# Reading a nanobody interface on an HS1-like barrel protein

The surface this nanobody covers combines helices, loops and a stretch of strand, with exposed hydrophobic side chains bordered by acidic ones. It belongs to an HS1-like stress-response A/B barrel domain-containing protein from Asparagales.

Target: MEEVPKSVGAYRHIILAKMKDDVEPEEFEQIMKAFANLPTLIPQIKSLHWGRDESVKNKTQGFTHIVEVTFDSHEDIAIYYDHPAHIKFAWELFPVVEDYLVINYKPTTSVEIPQKNNNNNSSS

Starting nanobody: EVQLVESGGGLVQAGGSLGLSCSASGLTLSTVVSGWYRQAPGKQREFVARITISGSTFYADTVKGRFTISRDNAKNTVYLQMNSLKPEDTAVYYCSSYGRDRKEYWGQGTLVTVSS

Folding the sequences together gives this model.
Amino acid sequence: MEEVPKSVGAYRHIILAKMKDDVEPEEFEQIMKAFANLPTLIPQIKSLHWGRDESVKNKTQGFTHIVEVTFDSHEDIAIYYDHPAHIKFAWELFPVVEDYLVINYKPTTSVEIPQKNNNNNSSS
Amino acid sequence: EVQLVESGGGLVQAGGSLGLSCSASGLTLSTVVSGWYRQAPGKQREFVARITISGSTFYADTVKGRFTISRDNAKNTVYLQMNSLKPEDTAVYYCSSYGRDRKEYWGQGTLVTVSS
């Protein structure tokens, strides 16, 4: 049985966001800076990544941004949700978001990668 | 039971100034983002100004340098100071705030008419 790396966090909190058309670029940049600062305020956050969709295909359903936050446990997600810094950030974000989708999941470790013939002891 | 009530609209000559107020009940404005929008006859509602929880302000290009949004947390009121008014600023002005129930609330509007 293979252990999950401790530095990654076991739980994933994924947000897809569709931004309103009337959001000025400087307003969006300020929001993203506040988001990027949350790990300094909320120790339960183990990693935080965000990015913009780089496709031009209509297959994104208009979602333009993705955010990934990782935690060690479901309880840590609850602490994050109730943390004053997260609450302040969330309420500055909601007015400029047209729609969003939230997925929480724990990565599975049930998919095994077959061991290739790097084993010098097999043999003849 | 969230109510936003605008006041301060009226008739003003071009080049003049006018201050709008938006009083809130059922919603604490220091904890939410608020803004002003306007709608001229026959046109779609357009963004004018927004003030964030932290107090940062943002404006549509058409009003930058002439309009100022502000908030008085003690009075639970958002303001729009409008200077150097032009006839094209004639519109019904609406206050908006994003509530904790994830709904955008709107006042009933106040008419501003700018005469040449």

Numbering runs sequentially along each chain, without an antibody scheme. Every structure and binding verdict here is computed, and none is measured. Each mutant is built on the working design, the best so far, and compared with it. Replacements are always in the binder.

## CDR2 and its neighbours

Y59 in CDR2 only grazes the target's E24. Does Y59N retain, exceed or fall short of the working design's binding?

Prediction: It retains it. N59 makes no steady contact, suggesting that the tyrosine adds little. The working design stays.

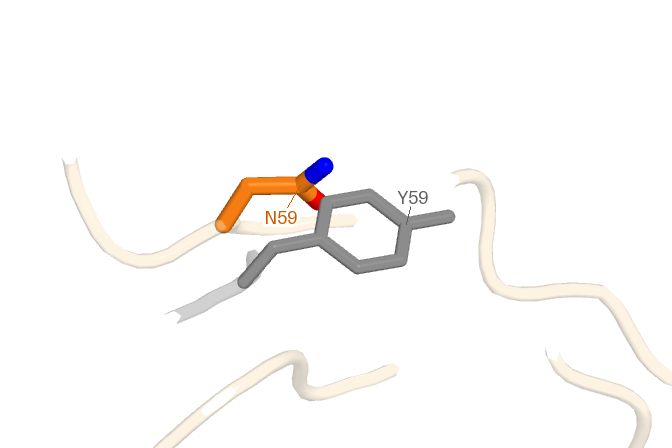
Y59N, with no target residue near enough to draw; close-ups show old side chains in gray, new ones in orange and target residues in blue. Each close-up shows one of several predicted models, with close polar atoms joined by dashes; only those that persist from model to model count as bonds in the text.

T52, also in CDR2, brushes the target's E92. Does T52S push affinity up or down?

Prediction: Up. S52 hydrogen-bonds to E92, and the binder's I53 gains a backbone hydrogen bond to it too. Losing threonine's methyl group may let the hydroxyl approach the carboxylate more easily. T52S is carried forward.

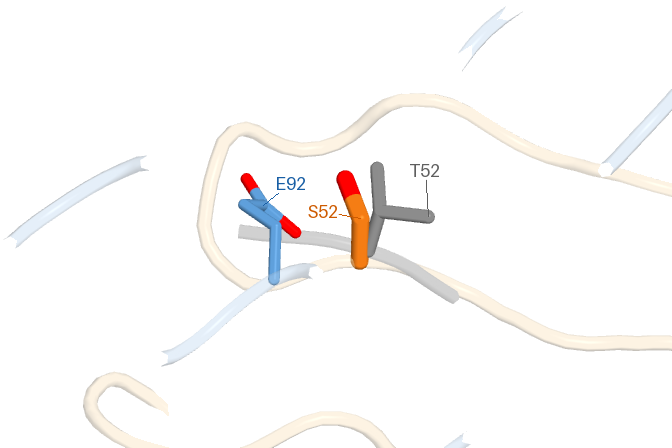
T52S beside the target's E92.

I53 lies against the target's W91 and E92. In CDR3, Y98 touches the target's W91, F94 and P95, and R100 touches W91. Do I53W, Y98V and R100V together disrupt association?

Prediction: No, they promote it. The pose shifts: W53 rests on K88 and W91, V98 on P95, and V100 on A90, W91 and F94. The binder's T31 now reaches W91, its R102 gains the target's V97 and E98 backbone, and its D61 leaves the like-charged E24. A closer hydrophobic fit is plausible, though no single replacement can take credit. All three join the working design.

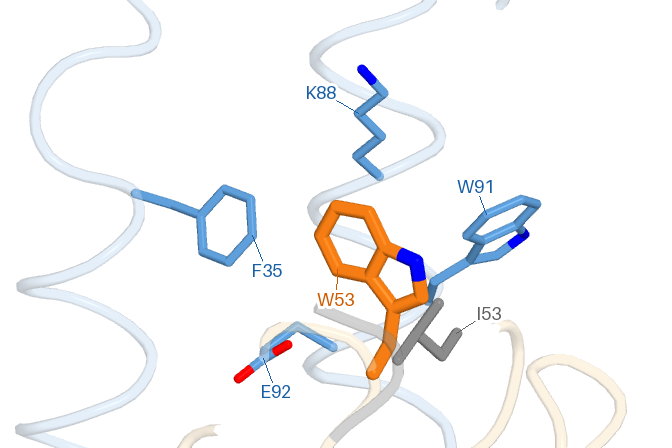
I53W among the target's F35, K88, W91 and E92.

## Around the hydrophobic patch

R102 in CDR3 lies along the target's F94, V97 and Y100 and hydrogen-bonds to the backbone of its E98. Does R102W match, beat or trail the working design?

Prediction: It trails far behind, with no reliable placement on the target. A rigid ring probably cannot reproduce arginine's flexible stem and hydrogen-bonding tip.

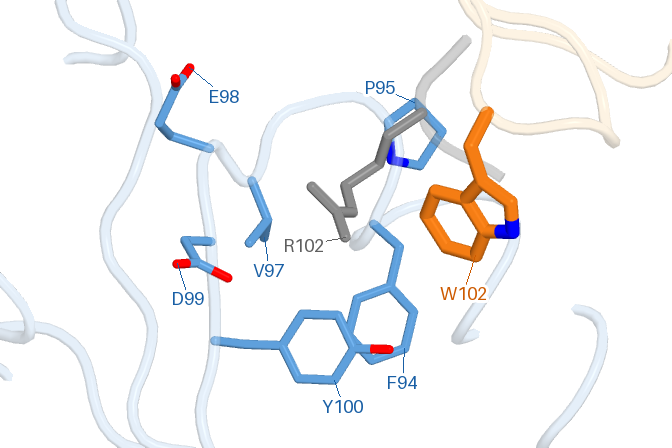
R102W laid onto the earlier pose, near the target's F94, V97, E98 and Y100.

T31 in CDR1 touches the target's W91, while S56 in CDR2 skims E92. Which way do T31L and S56A move affinity?

Prediction: Down. L31 still touches W91, and A56 just grazes Q30 and E92. These similar contacts do not explain the loss, and the pair is dropped.

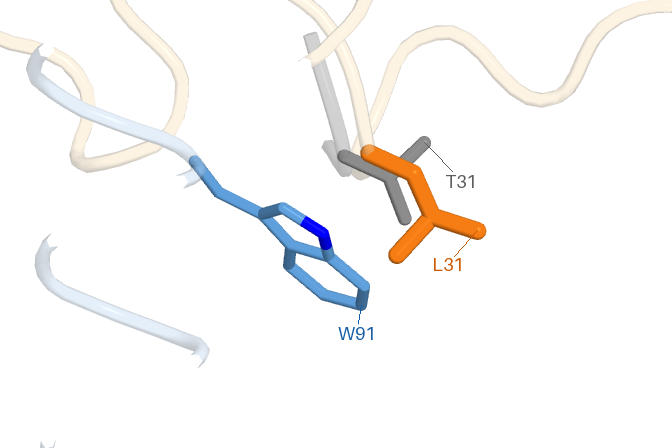
T31L beside the target's W91.

The binder's V98 rests on the target's P95. Does V98P disrupt association?

Prediction: Yes, severely, leaving no dependable bound arrangement. Proline restricts the backbone and removes its amide hydrogen, which may distort the base of CDR3.

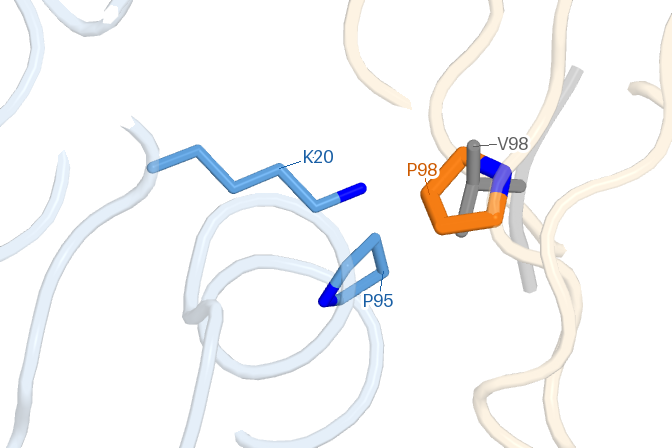
V98P near the target's K20 and P95.

## The acidic border

R50 in CDR2 forms salt bridges with the target's D22 and E27 and leans on V96. Does R50N hold, improve or weaken binding?

Prediction: It weakens it greatly, and the complex becomes uncertain. Short, neutral asparagine presumably cannot span or compensate those carboxylates.

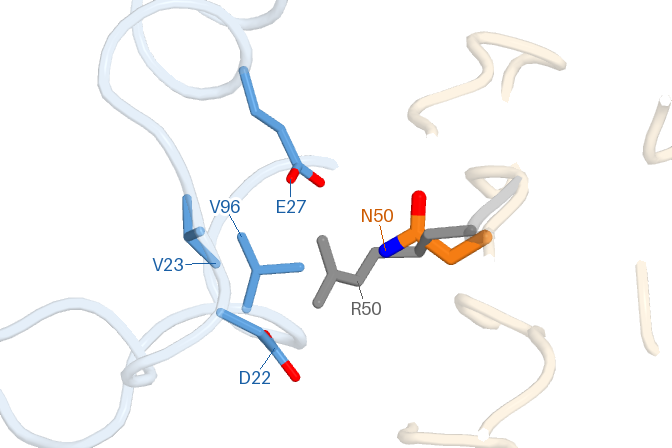
R50N laid onto the earlier pose, with the target's D22, V23, E27 and V96.

The binder's S56 has only a glancing contact with the target's E92. Does S56I raise or lower affinity?

Prediction: Neither, it seems. I56 settles against Q30, but a nonpolar contact at this polar rim apparently buys little. Serine stays.

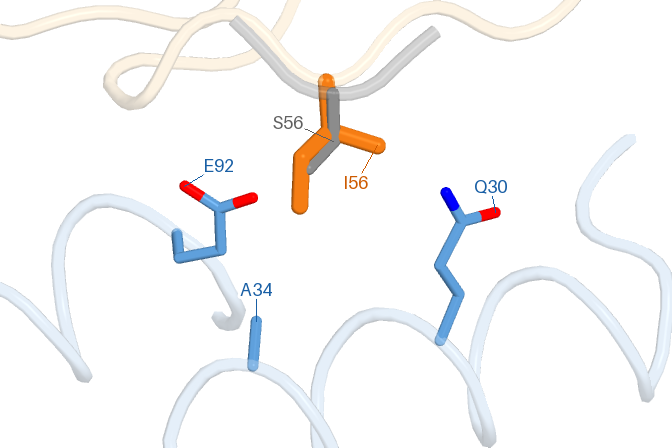
S56I with the target's Q30, A34 and E92.

## The CDR3 face

The binder's R102 spans the target's F94, V97 and Y100 while bonding to its E98 backbone. Does R102Y disrupt association?

Prediction: Yes, severely, and no convincing complex emerges. As with tryptophan, an aromatic ring seems a poor substitute for arginine's reach and charge, even with a hydroxyl attached.

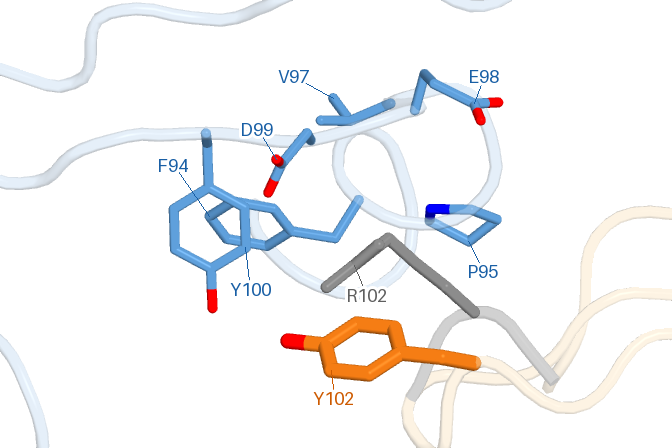
R102Y laid onto the earlier pose, near the target's F94, V97, E98 and Y100.

G99 in CDR3 sits at the fringe of the target's P95. Does G99W retain, exceed or fall short of current binding?

Prediction: It retains it. W99 also only brushes P95, so its bulk probably points away from the interface. Glycine is kept.

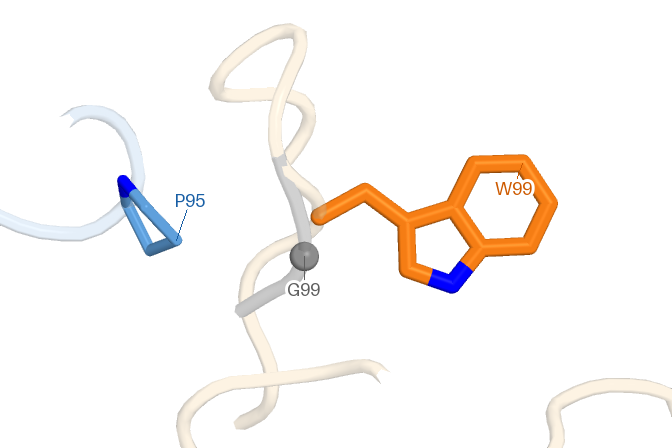
G99W near the target's P95.

The binder's V100 nestles among the target's A90, W91 and F94. Does V100F send affinity up or down?

Prediction: Down. F100 keeps W91 but loses A90 and F94. This shallow site appears to suit a compact side chain better than a large ring.

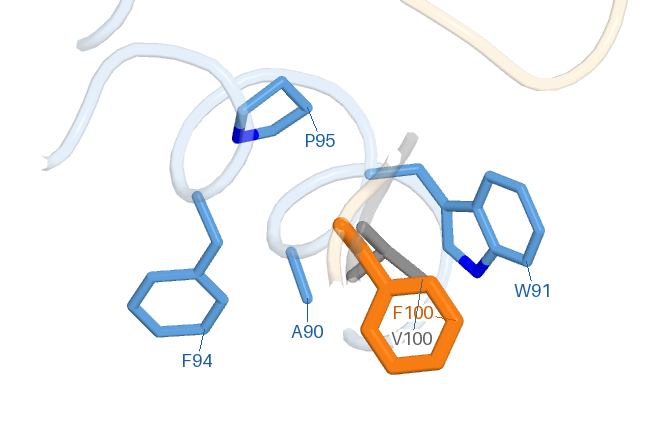
V100F with the target's A90, W91, F94 and P95.

## Across both sides of the interface

The binder's R50 bridges the target's D22 and E27 and touches V96, while S56 skims E92. Do R50K and S56F disrupt association?

Prediction: Yes, severely. K50 keeps the E27 salt bridge but loses D22 and V96, and F56 meets A34. Lysine's smaller charged tip may fail to span both acids, although F56 could share the blame.

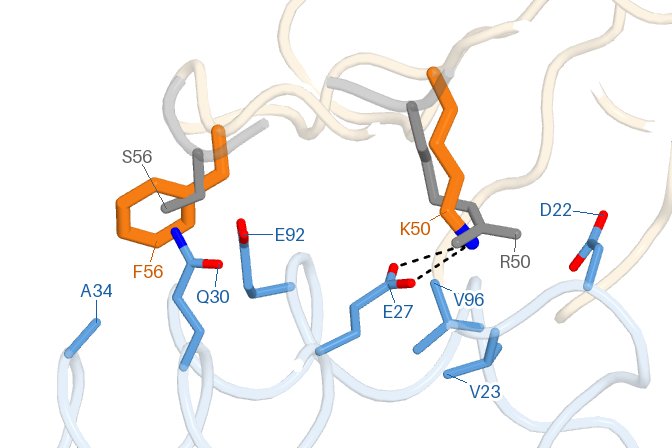
R50K and S56F with the target's D22, E27, A34, E92 and V96.

The binder's S56 grazes the target's E92, and V100 contacts A90, W91 and F94. How does a mutant with S56G and V100R compare?

Prediction: It falls short. G56 has no stable contact and R100 reaches only W91, though the binder's framework Y37 gains D22. The loss of A90 and F94 echoes V100F and may be the cause, but this pair cannot prove it.

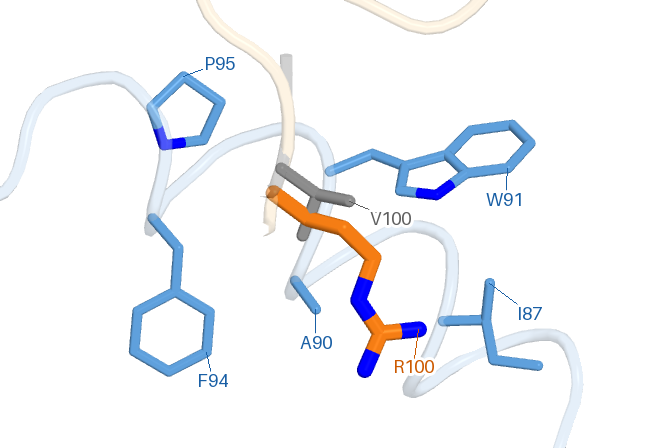
V100R with the target's I87, A90, W91, F94 and P95.

V33 in CDR1 rests on the target's P95, and F58 in CDR2 lies against E27 and Q30. Do V33F and F58D lift or lower affinity?

Prediction: They lower it sharply, with no trustworthy bound position. F33 might crowd P95, D58 might repel E27, or both.

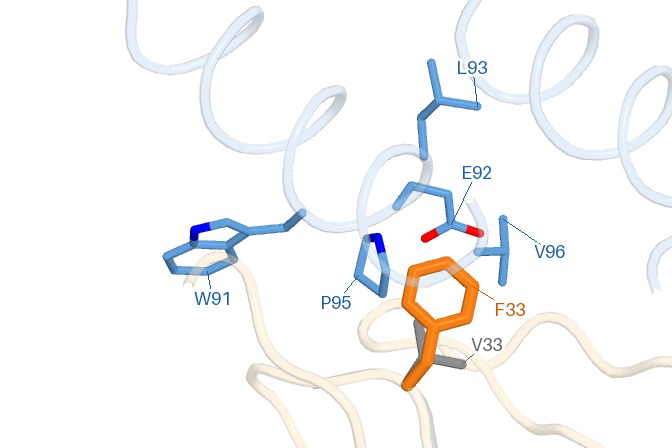
V33F laid onto the earlier pose, near the target's W91, E92, P95 and V96.

In CDR2, R50 pairs with the target's D22 and E27, S54 hydrogen-bonds to E92, and S56 brushes it. Do R50K, S54N and S56N disrupt association?

Prediction: Yes, profoundly, and the binder cannot be placed with confidence. Both lysine mutants fare badly, which casts suspicion on K50, but the asparagines may also upset the loop beside E92.

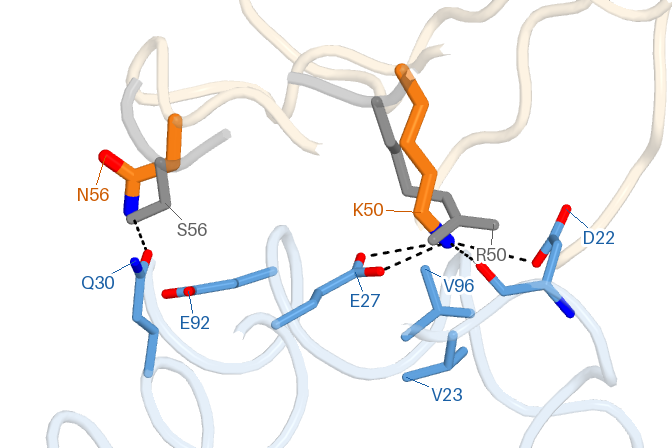
R50K and S56N with the target's D22, E27, Q30, E92 and V96.

The binder's F58 covers the target's E27 and Q30, V98 touches P95, and G99 grazes it. Do F58R, V98L and G99F preserve, surpass or undercut current binding?

Prediction: They undercut it drastically, leaving the complex unresolved. Since tryptophan is tolerated at 99, losing the F58 ring or enlarging V98 seems the likelier trouble.

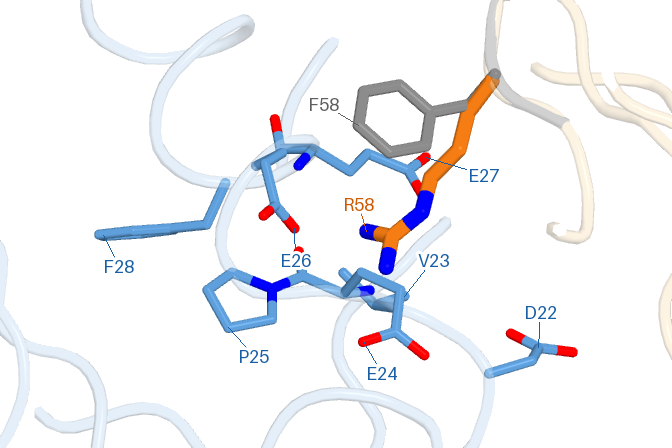
F58R laid onto the earlier pose, near the target's D22, E24, E26 and E27.

## E92, P95 and their surroundings

The binder's S52 hydrogen-bonds to the target's E92. Does S52N push affinity up or down?

Prediction: Far down. N52 loses the bond and merely skirts E92. With threonine also trailing serine, this position seems to need a very small hydrogen-bond donor.

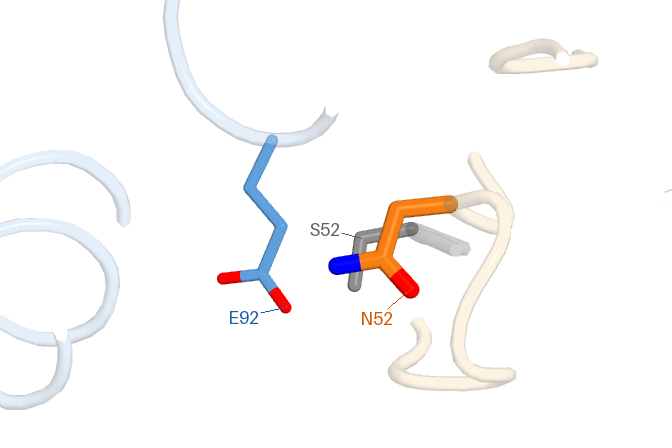
S52N beside the target's E92.

The binder's R50 bridges the target's D22 and E27, W53 rests on K88 and W91, and R102 lies along F94, V97 and Y100. Do R50Y, W53H and R102L disrupt association?

Prediction: Yes, severely, with no credible docking. Each arginine has already proved sensitive alone, so losing both could suffice, and the effect of H53 remains unknown.

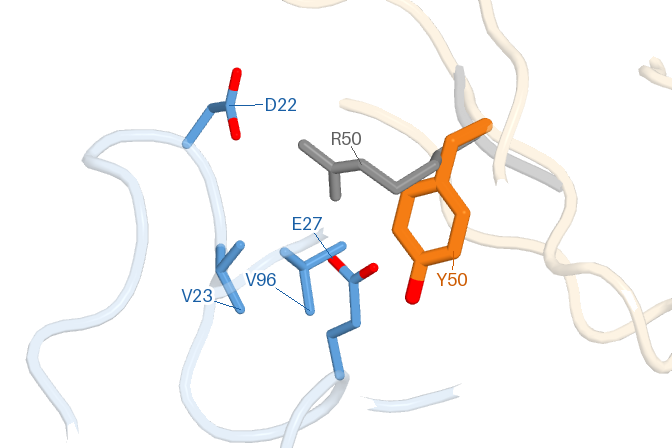
R50Y laid onto the earlier pose, with the target's D22, V23, E27 and V96.

The binder's V33 touches the target's P95, and S56 skims E92. Do V33T and S56G together retain, exceed or fall short of current binding?

Prediction: They exceed it. T33 keeps the P95 contact, while G56 makes no lasting one. Threonine preserves valine's branched shape and glycine may ease the CDR2 turn, but the contacts neither explain the gain nor single out a replacement. Both are carried forward.

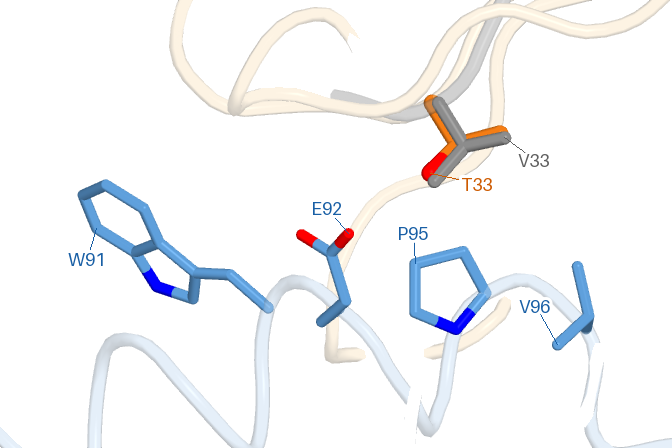
V33T with the target's W91, E92, P95 and V96.

## What this target wants

The best design carries V33T, T52S, I53W, S56G, Y98V and R100V. It is predicted to bind far better than the starting nanobody, with moderate confidence in the modelled interface.

Final nanobody: EVQLVESGGGLVQAGGSLGLSCSASGLTLSTVTSGWYRQAPGKQREFVARISWSGGTFYADTVKGRFTISRDNAKNTVYLQMNSLKPEDTAVYYCSSVGVDRKEYWGQGTLVTVSS

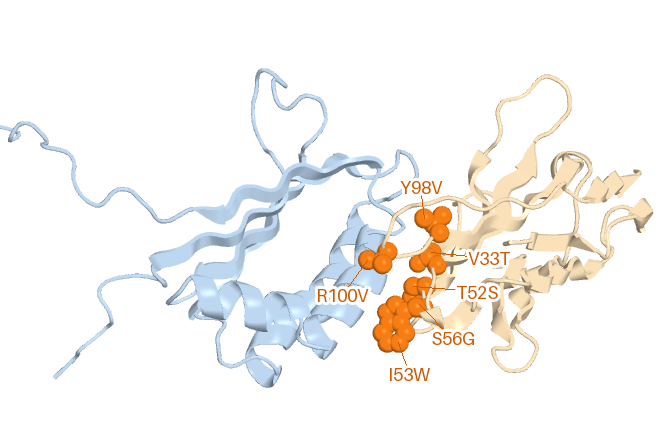
The final complex, with the target in pale blue, the binder in pale orange and side chains that differ from the start as orange spheres.

The predictions favor arginine at binder position 50, spanning the target's D22 and E27, and at 102, lying along its F94, V97 and Y100 and bonding to its E98 backbone. The target's E92 suits small hydroxyl donors, supplied by S52 and S54.

On the hydrophobic patch, the favored arrangement is compact binder side chains, T33 and V98 on P95 and V100 among A90, W91 and F94, with the broad ring of W53 over K88 and W91. The binder's F58 covers E27 and Q30, Y37 and F47 meet D22, and E104 pairs with K20, though none of these four is tested alone.

Binder positions 56, 59 and 99 look more forgiving, but added bulk at 56 or 99 brings no predicted gain. The predictions argue against replacing either key arginine, enlarging the side chains at 52 or 100, or putting proline at 98.